Reading the interface between a minibinder and 4-carboxymuconolactone decarboxylase

The surface our binder covers is mostly helical, a mix of aromatic and aliphatic side chains with polar and charged ones. It belongs to the target, a bacterial 4-carboxymuconolactone decarboxylase, and the binder is an 89-residue miniprotein. All structures and outcomes here are model predictions, and none comes from an experiment.

Target sequence: MPGRRQRTAQGDPFLAPFFETVIEHVWGGVWNRPGLDLKYRSLVVVSVLAATGHNQELKTHLRGALNLGWTVDELREALLQVGAYAGFSAAHEALDVLSEIVTPG

Starting binder: PSKEEVKRELRRIKNFLLKVIEYFRSDAEQMTPKERKKFKKLMLRMMARILRKAAKKSGGDPEVEKLLDEYIEQLRERQEKIRKEIEAQ

The two are predicted to dock like this:
């Protein structure tokens, strides 16, 4: 099984130029903008990733949102809200990701 | 932009980048030590590039360049502190 890189771009030399571009432009260009607090930018990102089914990135950003002070209850409500507009299958998958992050074990 | 405006911008960006470092703490906890080390180096290189871009607006002012170096070192120190905390768990 040649799954040598099953993770994110963080440690993969093949993807390093892409990740460098993402950090510079996404973080340095958009997240860095003063017109919306970082906390709320994180909620927008969580919502988009949940709606589009990008669950590996969703896991990262749910952890980040918690670190910015969103509560588990607030994130659960946000994911339910996403489900109302993007479909409950997407919400179910996203809630499973959140449950995995916060369930003791 | 004035020297003071550039210095103020650098401080704002540095504080933002400190928050970005913290934002990824939990994800870093899920990485192997090897992955975490590579992630740390990549992030620091890119954060430094963001700060340098802002500092260029001063045209090479010595006070701004000194502040830039100080802020890059603060970011490096914060990343190392977090790495040590994670690996001590």
């Amino acid at each position: 099984m040649p799954g040598r890189r099953q993770r994110t771009a963080q440690g993969d030399p093949f993807l390093a130029p892409f990740f460098e571009t993402v950090i510079e432009h996404v973080w340095g260009g958009v997240w860095n903008r003063p017109g919306l607090d970082l906390k709320y930018r994180s909620l927008v990102v969580v919502s988009v990733l949940a709606a589009t089914g990008h669950n590996q990135e969703l896991k990262t950003h749910l952890r980040g949102a918690l670190n910015l002070g969103w509560t588990v209850d607030e994130l659960r409500e946000a994911l339910l809200q996403v489900g109302a507009y993007a479909g409950f299958s997407a919400a179910h998958e996203a809630l499973d990701v959140l449950s995995e992050i916060v369930t003791p074990g | 932009p004035s020297k003071e405006e550039v210095k103020r911008e650098l401080r704002r960006i540095k504080n933002f980048l400190l928050k970005v470092i913290e934002y990824f703490r939990s994800d870093a906890e899920q990485m192997t030590p090897k992955e975490r080390k590579k992630f740390k180096k990549l992030m620091l290189r890119m954060m430094a590039r963001i700060l340098r871009k802002a500092a260029k607006k001063s045209g090479g002012d010595p006070e701004v360049e000194k502040l830039l170096d100080e802020y890059i070192e603060q970011l490096r120190e914060r990343q190392e502190k977090i790495r040590k905390e994670i690996e001590a768990q």

The binder's first helix lies across target W27, W31, N32 and L38 and the stretch from T60 to L68. Its second helix meets target E20, I23 and E24. Every mutation is made in the binder, and each mutant is compared with the working design, the best one so far.

1. Would F16M help or hurt the interaction with the target? Result: It is predicted to hurt badly. In the first helix, binder F16 rests against target W27, W31, N32 and L38. With methionine there, the complex cannot be modelled with confidence, so we have no new contacts to read. A flexible chain may be a poor substitute for a flat ring beside two tryptophans. The starting binder remains the working design.

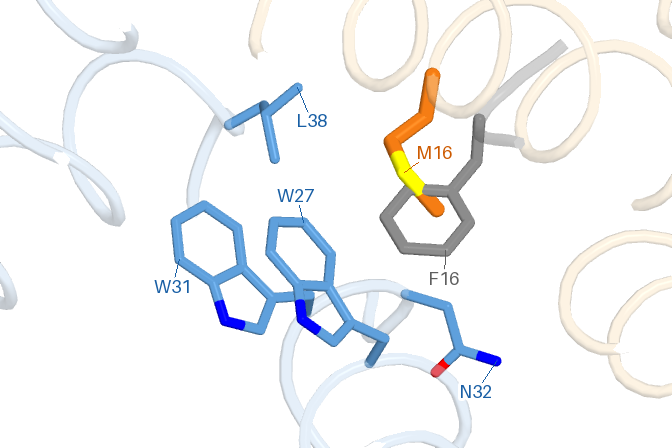
F16M beside target W27, W31, N32 and L38, with the old side chain gray, the new one orange and target residues blue. Each close-up shows one of several predicted models, with close polar atoms joined by dashes; a bond that most other predictions lack is treated as absent in the text.

2. Does S26T sacrifice binding strength? Result: No, predicted strength improves. At this first-helix position, serine and threonine both lie against target R63 and hydrogen-bond to target N67. Elsewhere, binder R12 gains contact with target P34. The added methyl group may steady the side chain, though the unchanged local contacts do not explain the gain. S26T joins the working design.

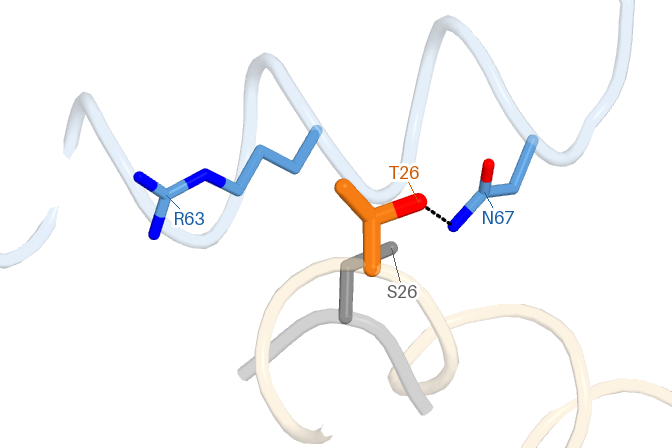
S26T with target R63 and N67.

3. What do I13T and E22F together do to complex formation? Result: They are predicted to favour it. Both lie in the first helix. Binder I13 only grazes target N32, whereas threonine offers that amide a hydrogen bond. Binder F22 keeps the backbone hydrogen bond that glutamate makes to target N67 and also lays its ring against that residue. Either change could help, and we cannot divide the credit. Both are carried forward.

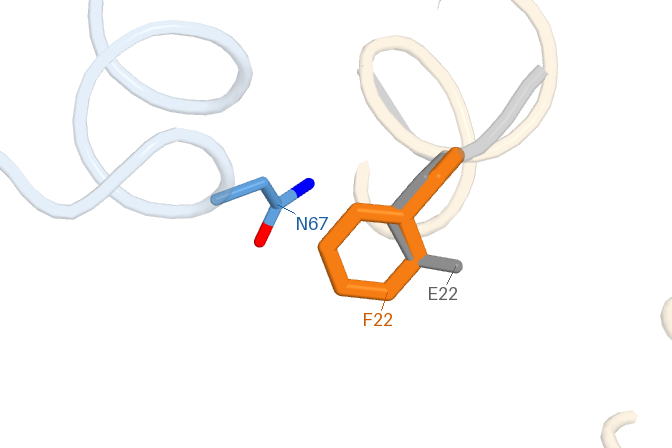
E22F with target N67.

4. Would the D27L mutant bind less well than the working design? Result: Yes, far less well in the prediction. Binder D27, late in the first helix, sits against target T60, hydrogen-bonds to it and forms a salt bridge with target R63. Leucine gives all this up and touches target R7 instead, while binder Y23 loses contact with target W31. A purely hydrocarbon side chain seems ill suited to these polar partners, and we keep aspartate.

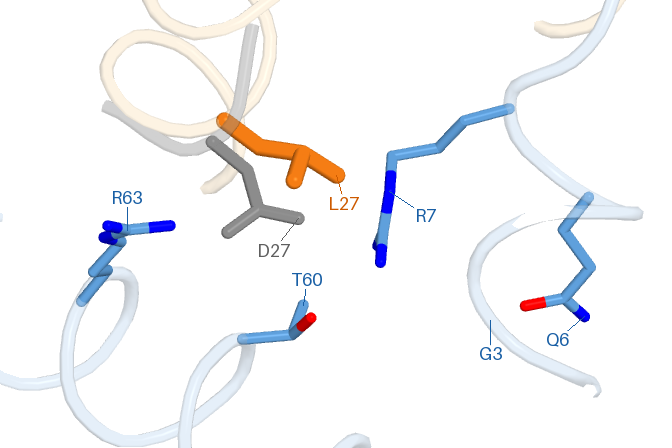
D27L among target R7, T60 and R63.

5. Suppose F24L and R49Y were present. Would the binder become poorer? Result: Yes, it is predicted to be poorer. In the first helix, binder F24 contacts target W27 and T60, but leucine only brushes T60. In the second, binder R49 trades its salt bridge with target E24 for tyrosine's hydrogen bond and close contact, and binder I50 gains target I23. The lost ring, the lost charge or both could be responsible. Neither mutation stays.

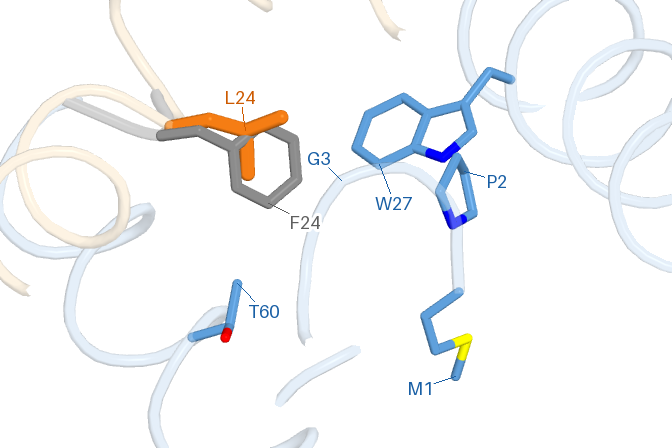
F24L near target W27 and T60.

6. How does a mutant with F16M and M46Q bind compared with the working design? Result: It is predicted to bind more weakly. Binder M16 retains target N32 and L38 but lets go of W27 and W31. In the second helix, binder Q46 touches target I23 as methionine does. Binder T13 and I50 gain contact with target N32 and I23, respectively. The lost tryptophan contacts are a plausible cause, but this pair cannot prove it, and we set both mutations aside.

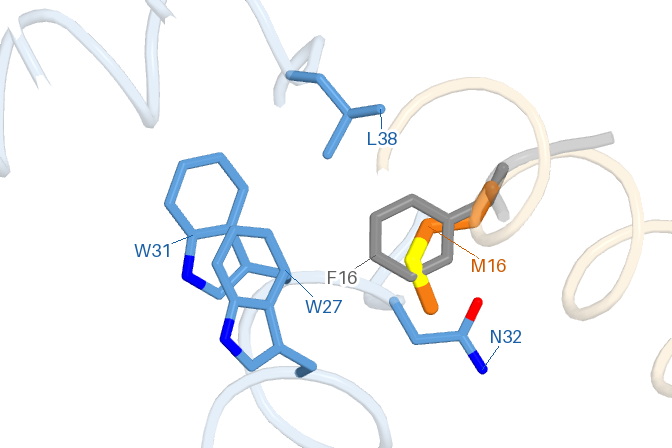
F16M from the double mutant, with target W27, W31, N32 and L38.

7. Would K38R help or hurt? Result: Neither, really, according to the prediction. Binder K38, in the second helix, leans on target Q10. Arginine loses that contact and brings its positive charge near target R7. Since neither change registers, this position probably contributes little. Lysine stays.

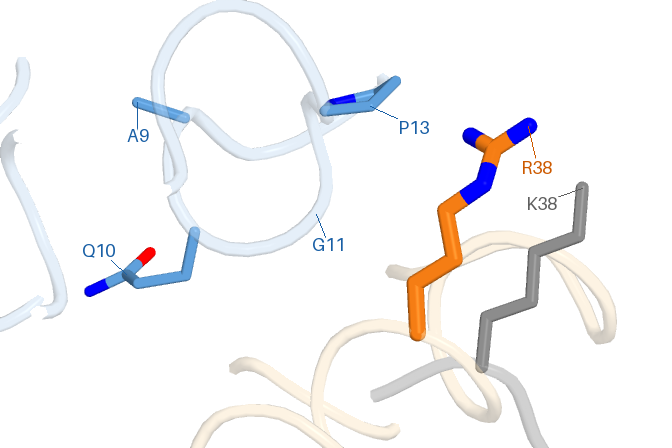
K38R near target A9, Q10, G11 and P13.

8. Does D27H sacrifice binding strength? Result: No, predicted strength is preserved. Histidine loses the salt bridge to target R63 but still nestles against target T60 and hydrogen-bonds to it. Binder R49 also gains a salt bridge with target E20. Set beside leucine, this suggests that the hydrogen bond matters more than the negative charge. With no clear gain, aspartate stays.

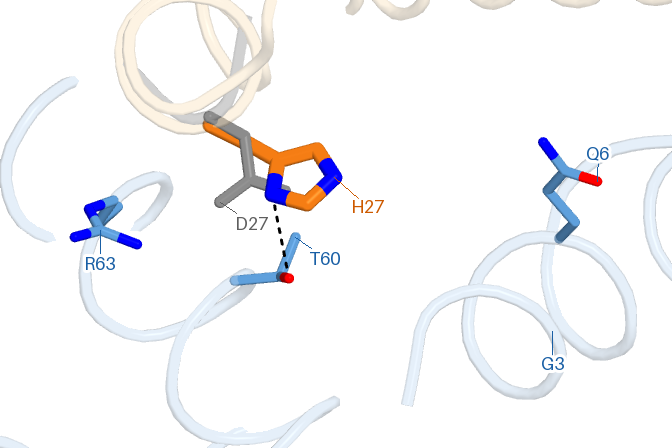
D27H with target T60 and R63.

9. What does F16M alone do to complex formation in the present working design? Result: It is predicted to disfavour it. Methionine again reaches target N32 and L38 while missing W27 and W31, and binder T13 draws closer to target N32. So F16M is costly even without M46Q, probably because it cannot cover the tryptophans as a ring does. We keep phenylalanine.

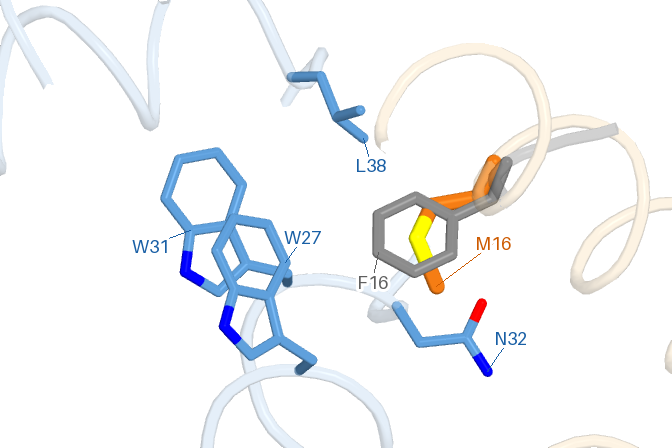
F16M as a single mutation, with target W27, W31, N32 and L38.

10. Would the Y23R mutant bind less well than the working design? Result: Yes, it is predicted to bind far less well. Binder Y23, in the first helix, fits among target W27, W31, S42, H61, G64 and L68. It hydrogen-bonds to target H61 and, through its backbone, to target N67. Arginine yields no reliable model of the complex. This largely nonpolar pocket likely suits a ring with a polar tip much better than a charged chain. Tyrosine stays.

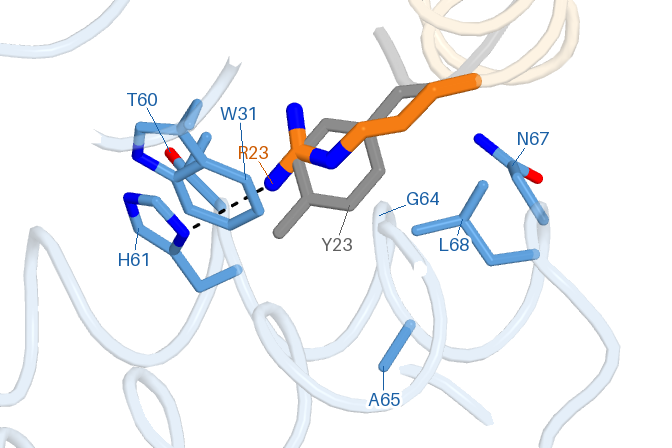
Y23R among target W31, H61, G64, N67 and L68.

11. Suppose R12Y and K19R were present. Would the binder become poorer? Result: No, it is predicted to be about as good. Both sit in the first helix. Binder Y12 keeps arginine's hydrogen bond to the backbone of target N32 and its contact with target P34, but the bonds from binder positions 12 and 13 to the N32 side chain are lost. Binder R19 touches target L38 as lysine does and adds a salt bridge to target D37, while binder R49 gains one to target E20. Gains and losses may cancel, and neither mutation is adopted.

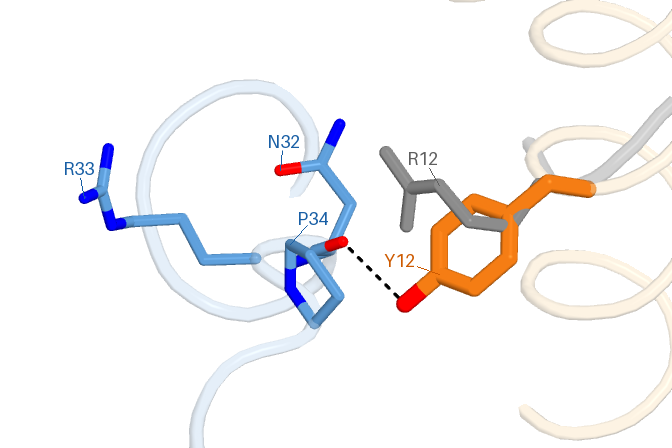
R12Y beside target N32, R33 and P34.

12. How does the F16R mutant bind compared with the working design? Result: Much more weakly, in the prediction. Arginine hydrogen-bonds to the backbone of target W31, R33 and L36 and still touches L38, but it leaves the tryptophan rings and approaches positively charged target R41. Binder R12 loses its bonds to target N32, and binder R49 its salt bridge to target E24. New hydrogen bonds apparently cannot repay the lost aromatic contact and the nearby like charge. F16 stays.

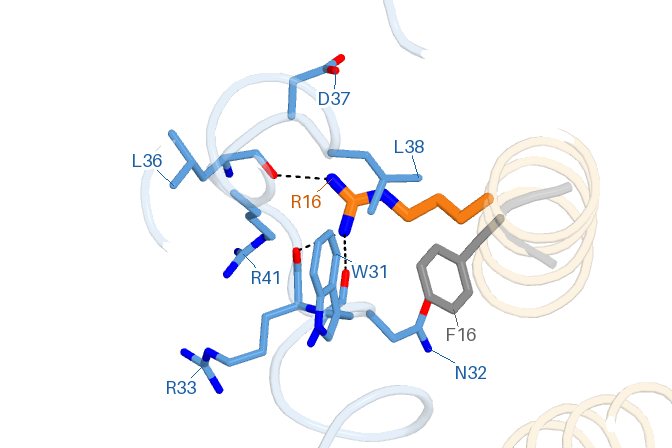
F16R among target W31, R33, L36, L38 and R41.

13. Would R12E help or hurt? Result: It is predicted to hurt. Binder R12 hydrogen-bonds to target N32 and lies against target P34, whereas glutamate holds no lasting contact with the target. Binder T13 also loses its bond to target N32. Arginine and tyrosine can both donate a hydrogen bond to the target backbone, and the shorter, acidic glutamate cannot, which may explain the difference. We keep arginine.

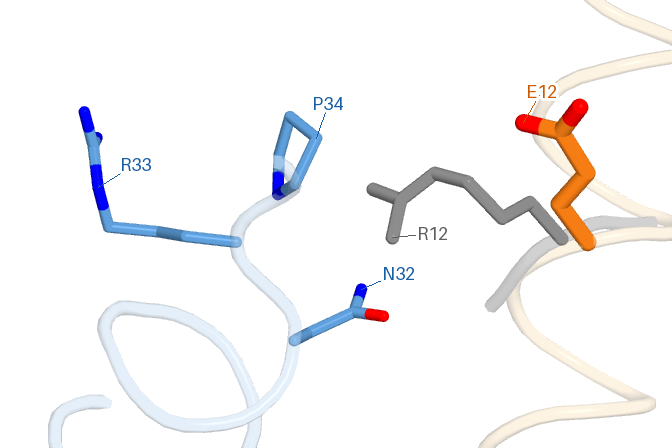
R12E beside target N32, R33 and P34.

14. Does F24M sacrifice binding strength? Result: Yes, predicted strength falls. Methionine keeps target T60 but loses target W27, even as binder R49 gains a salt bridge with target E20. Leucine also misses this tryptophan, so the ring of binder F24 seems to be what reaches it. Phenylalanine stays.

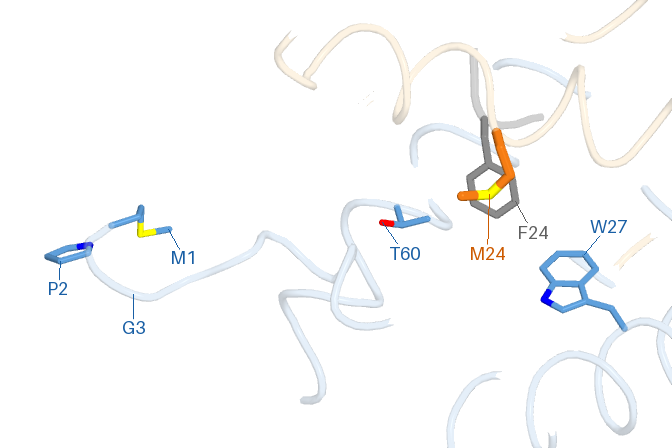
F24M near target W27 and T60.

15. What does D27K do to complex formation? Result: It is predicted to disfavour it. Lysine still touches target T60 but loses both the hydrogen bond to it and the salt bridge to target R63. Binder R49 again picks up target E20. Aspartate and histidine bond to T60, while leucine and lysine do not and fare worse, which points to that bond as the useful feature. D27 stays.

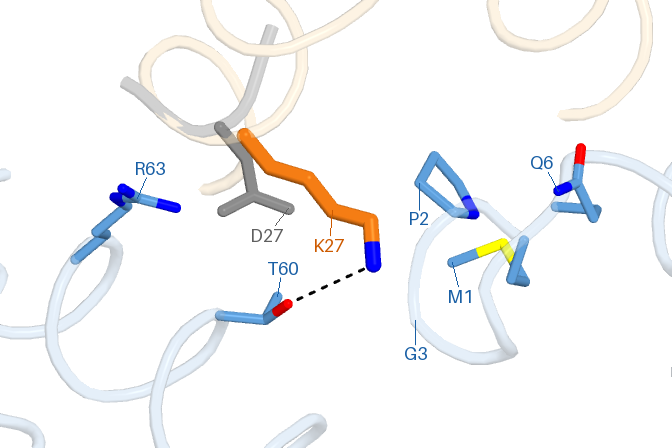
D27K with target T60 and R63.

16. Would the T26S mutant bind less well than the working design? Result: No, it is predicted to bind about as well. Serine keeps the contact with target R63 and the hydrogen bond to target N67, and binder R49 gains a salt bridge to target E20. Threonine's earlier advantage does not show in this background, so we should be wary of crediting its methyl group. Threonine remains in place.

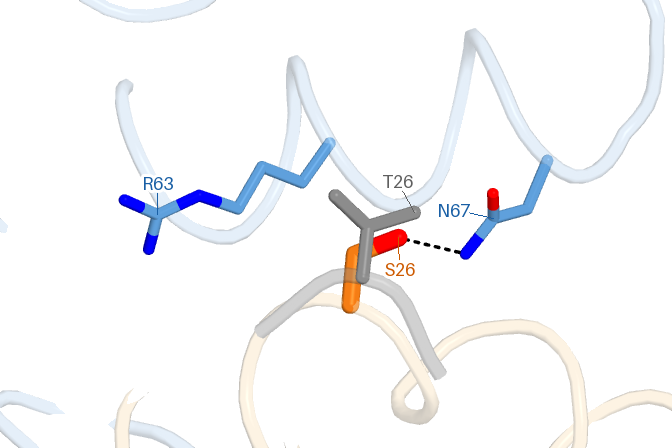
T26S with target R63 and N67.

17. Suppose L42M were present. Would the binder become poorer? Result: No, it is predicted to be about as good. In the working design, binder L42 in the second helix only skims target T8, and methionine settles against target I23. That is a reasonable nonpolar pairing, yet it brings no clear benefit, so leucine stays.

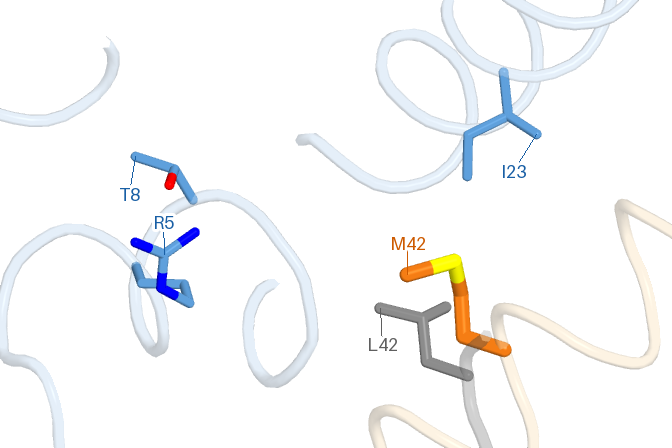
L42M near target R5, T8 and I23.

18. How does the T26D mutant bind compared with the working design? Result: It is predicted to bind more weakly. Aspartate, like threonine, touches target R63 and hydrogen-bonds to target N67, so the contacts do not explain the loss. Perhaps its charge is costly to shield from water when no salt bridge forms. We keep threonine.

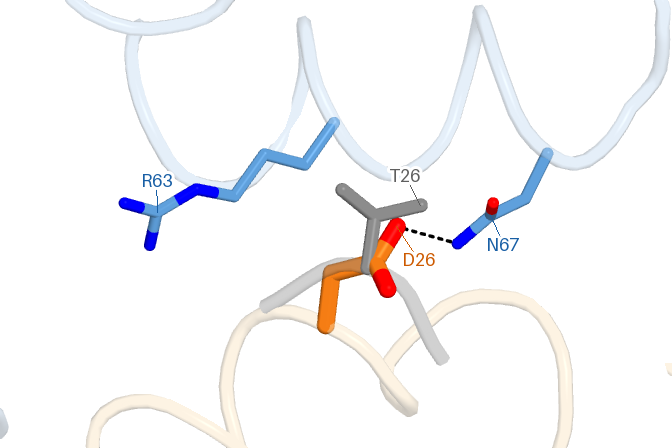
T26D with target R63 and N67.

19. Would M46A help or hurt? Result: It is predicted to help. Binder M46 contacts target I23, while the smaller alanine meets both I23 and E24. Binder F24 also gains target I23, and binder M31 and E35 reach target Q10 and G11, respectively. Removing bulk may let the second helix settle closer to the target. M46A joins the working design.

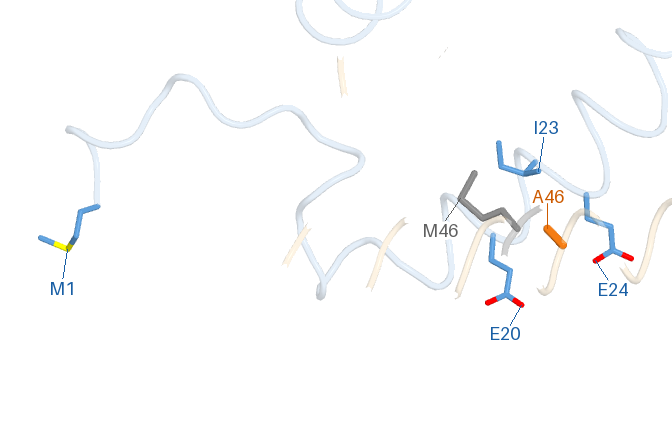
M46A near target E20, I23 and E24.

The best design overall carries I13T, E22F, S26T and M46A. It is predicted to bind far better than the starting binder, and its interface is modelled with confidence.

Final binder: PSKEEVKRELRRTKNFLLKVIFYFRTDAEQMTPKERKKFKKLMLRAMARILRKAAKKSGGDPEVEKLLDEYIEQLRERQEKIRKEIEAQ

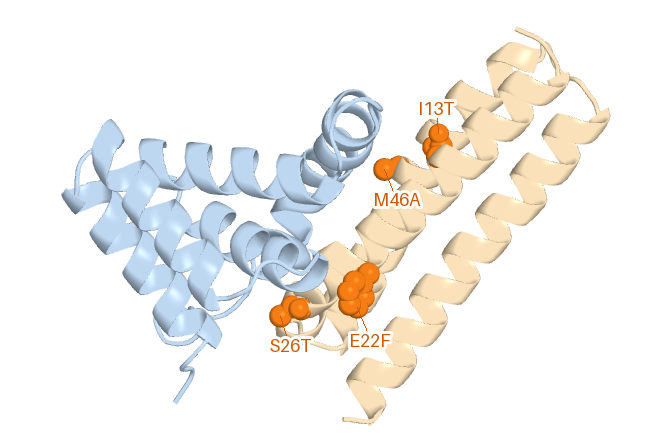
The final complex, with the target pale blue, the binder pale orange and the side chains that differ from the start as orange spheres.

What, then, does this target want? The predictions favour an aromatic core on the binder's first helix: F16 against target W27 and W31, Y23 in the pocket by target H61, and F24 against target W27. They disfavour methionine at binder positions 16 and 24, and strongly disfavour arginine at 16 or 23.

Around that core, they favour hydrogen-bonding side chains. Binder position 12 appears to need a long donor for the backbone of target N32, position 26 a small hydroxyl for target N67, and position 27 aspartate or histidine for target T60. Glutamate at 12, aspartate at 26, and leucine or lysine at 27 are the choices to avoid. Binder T13 and F22 are favoured as a pair, with their separate worth unknown.

On the second helix, the predictions favour small alanine at binder position 46, facing target I23 and E24, and tolerate the conservative swaps tried at 38 and 42. Binder R45 and R49 meet the acidic target E20 and E24 in the final model, although neither is tested alone.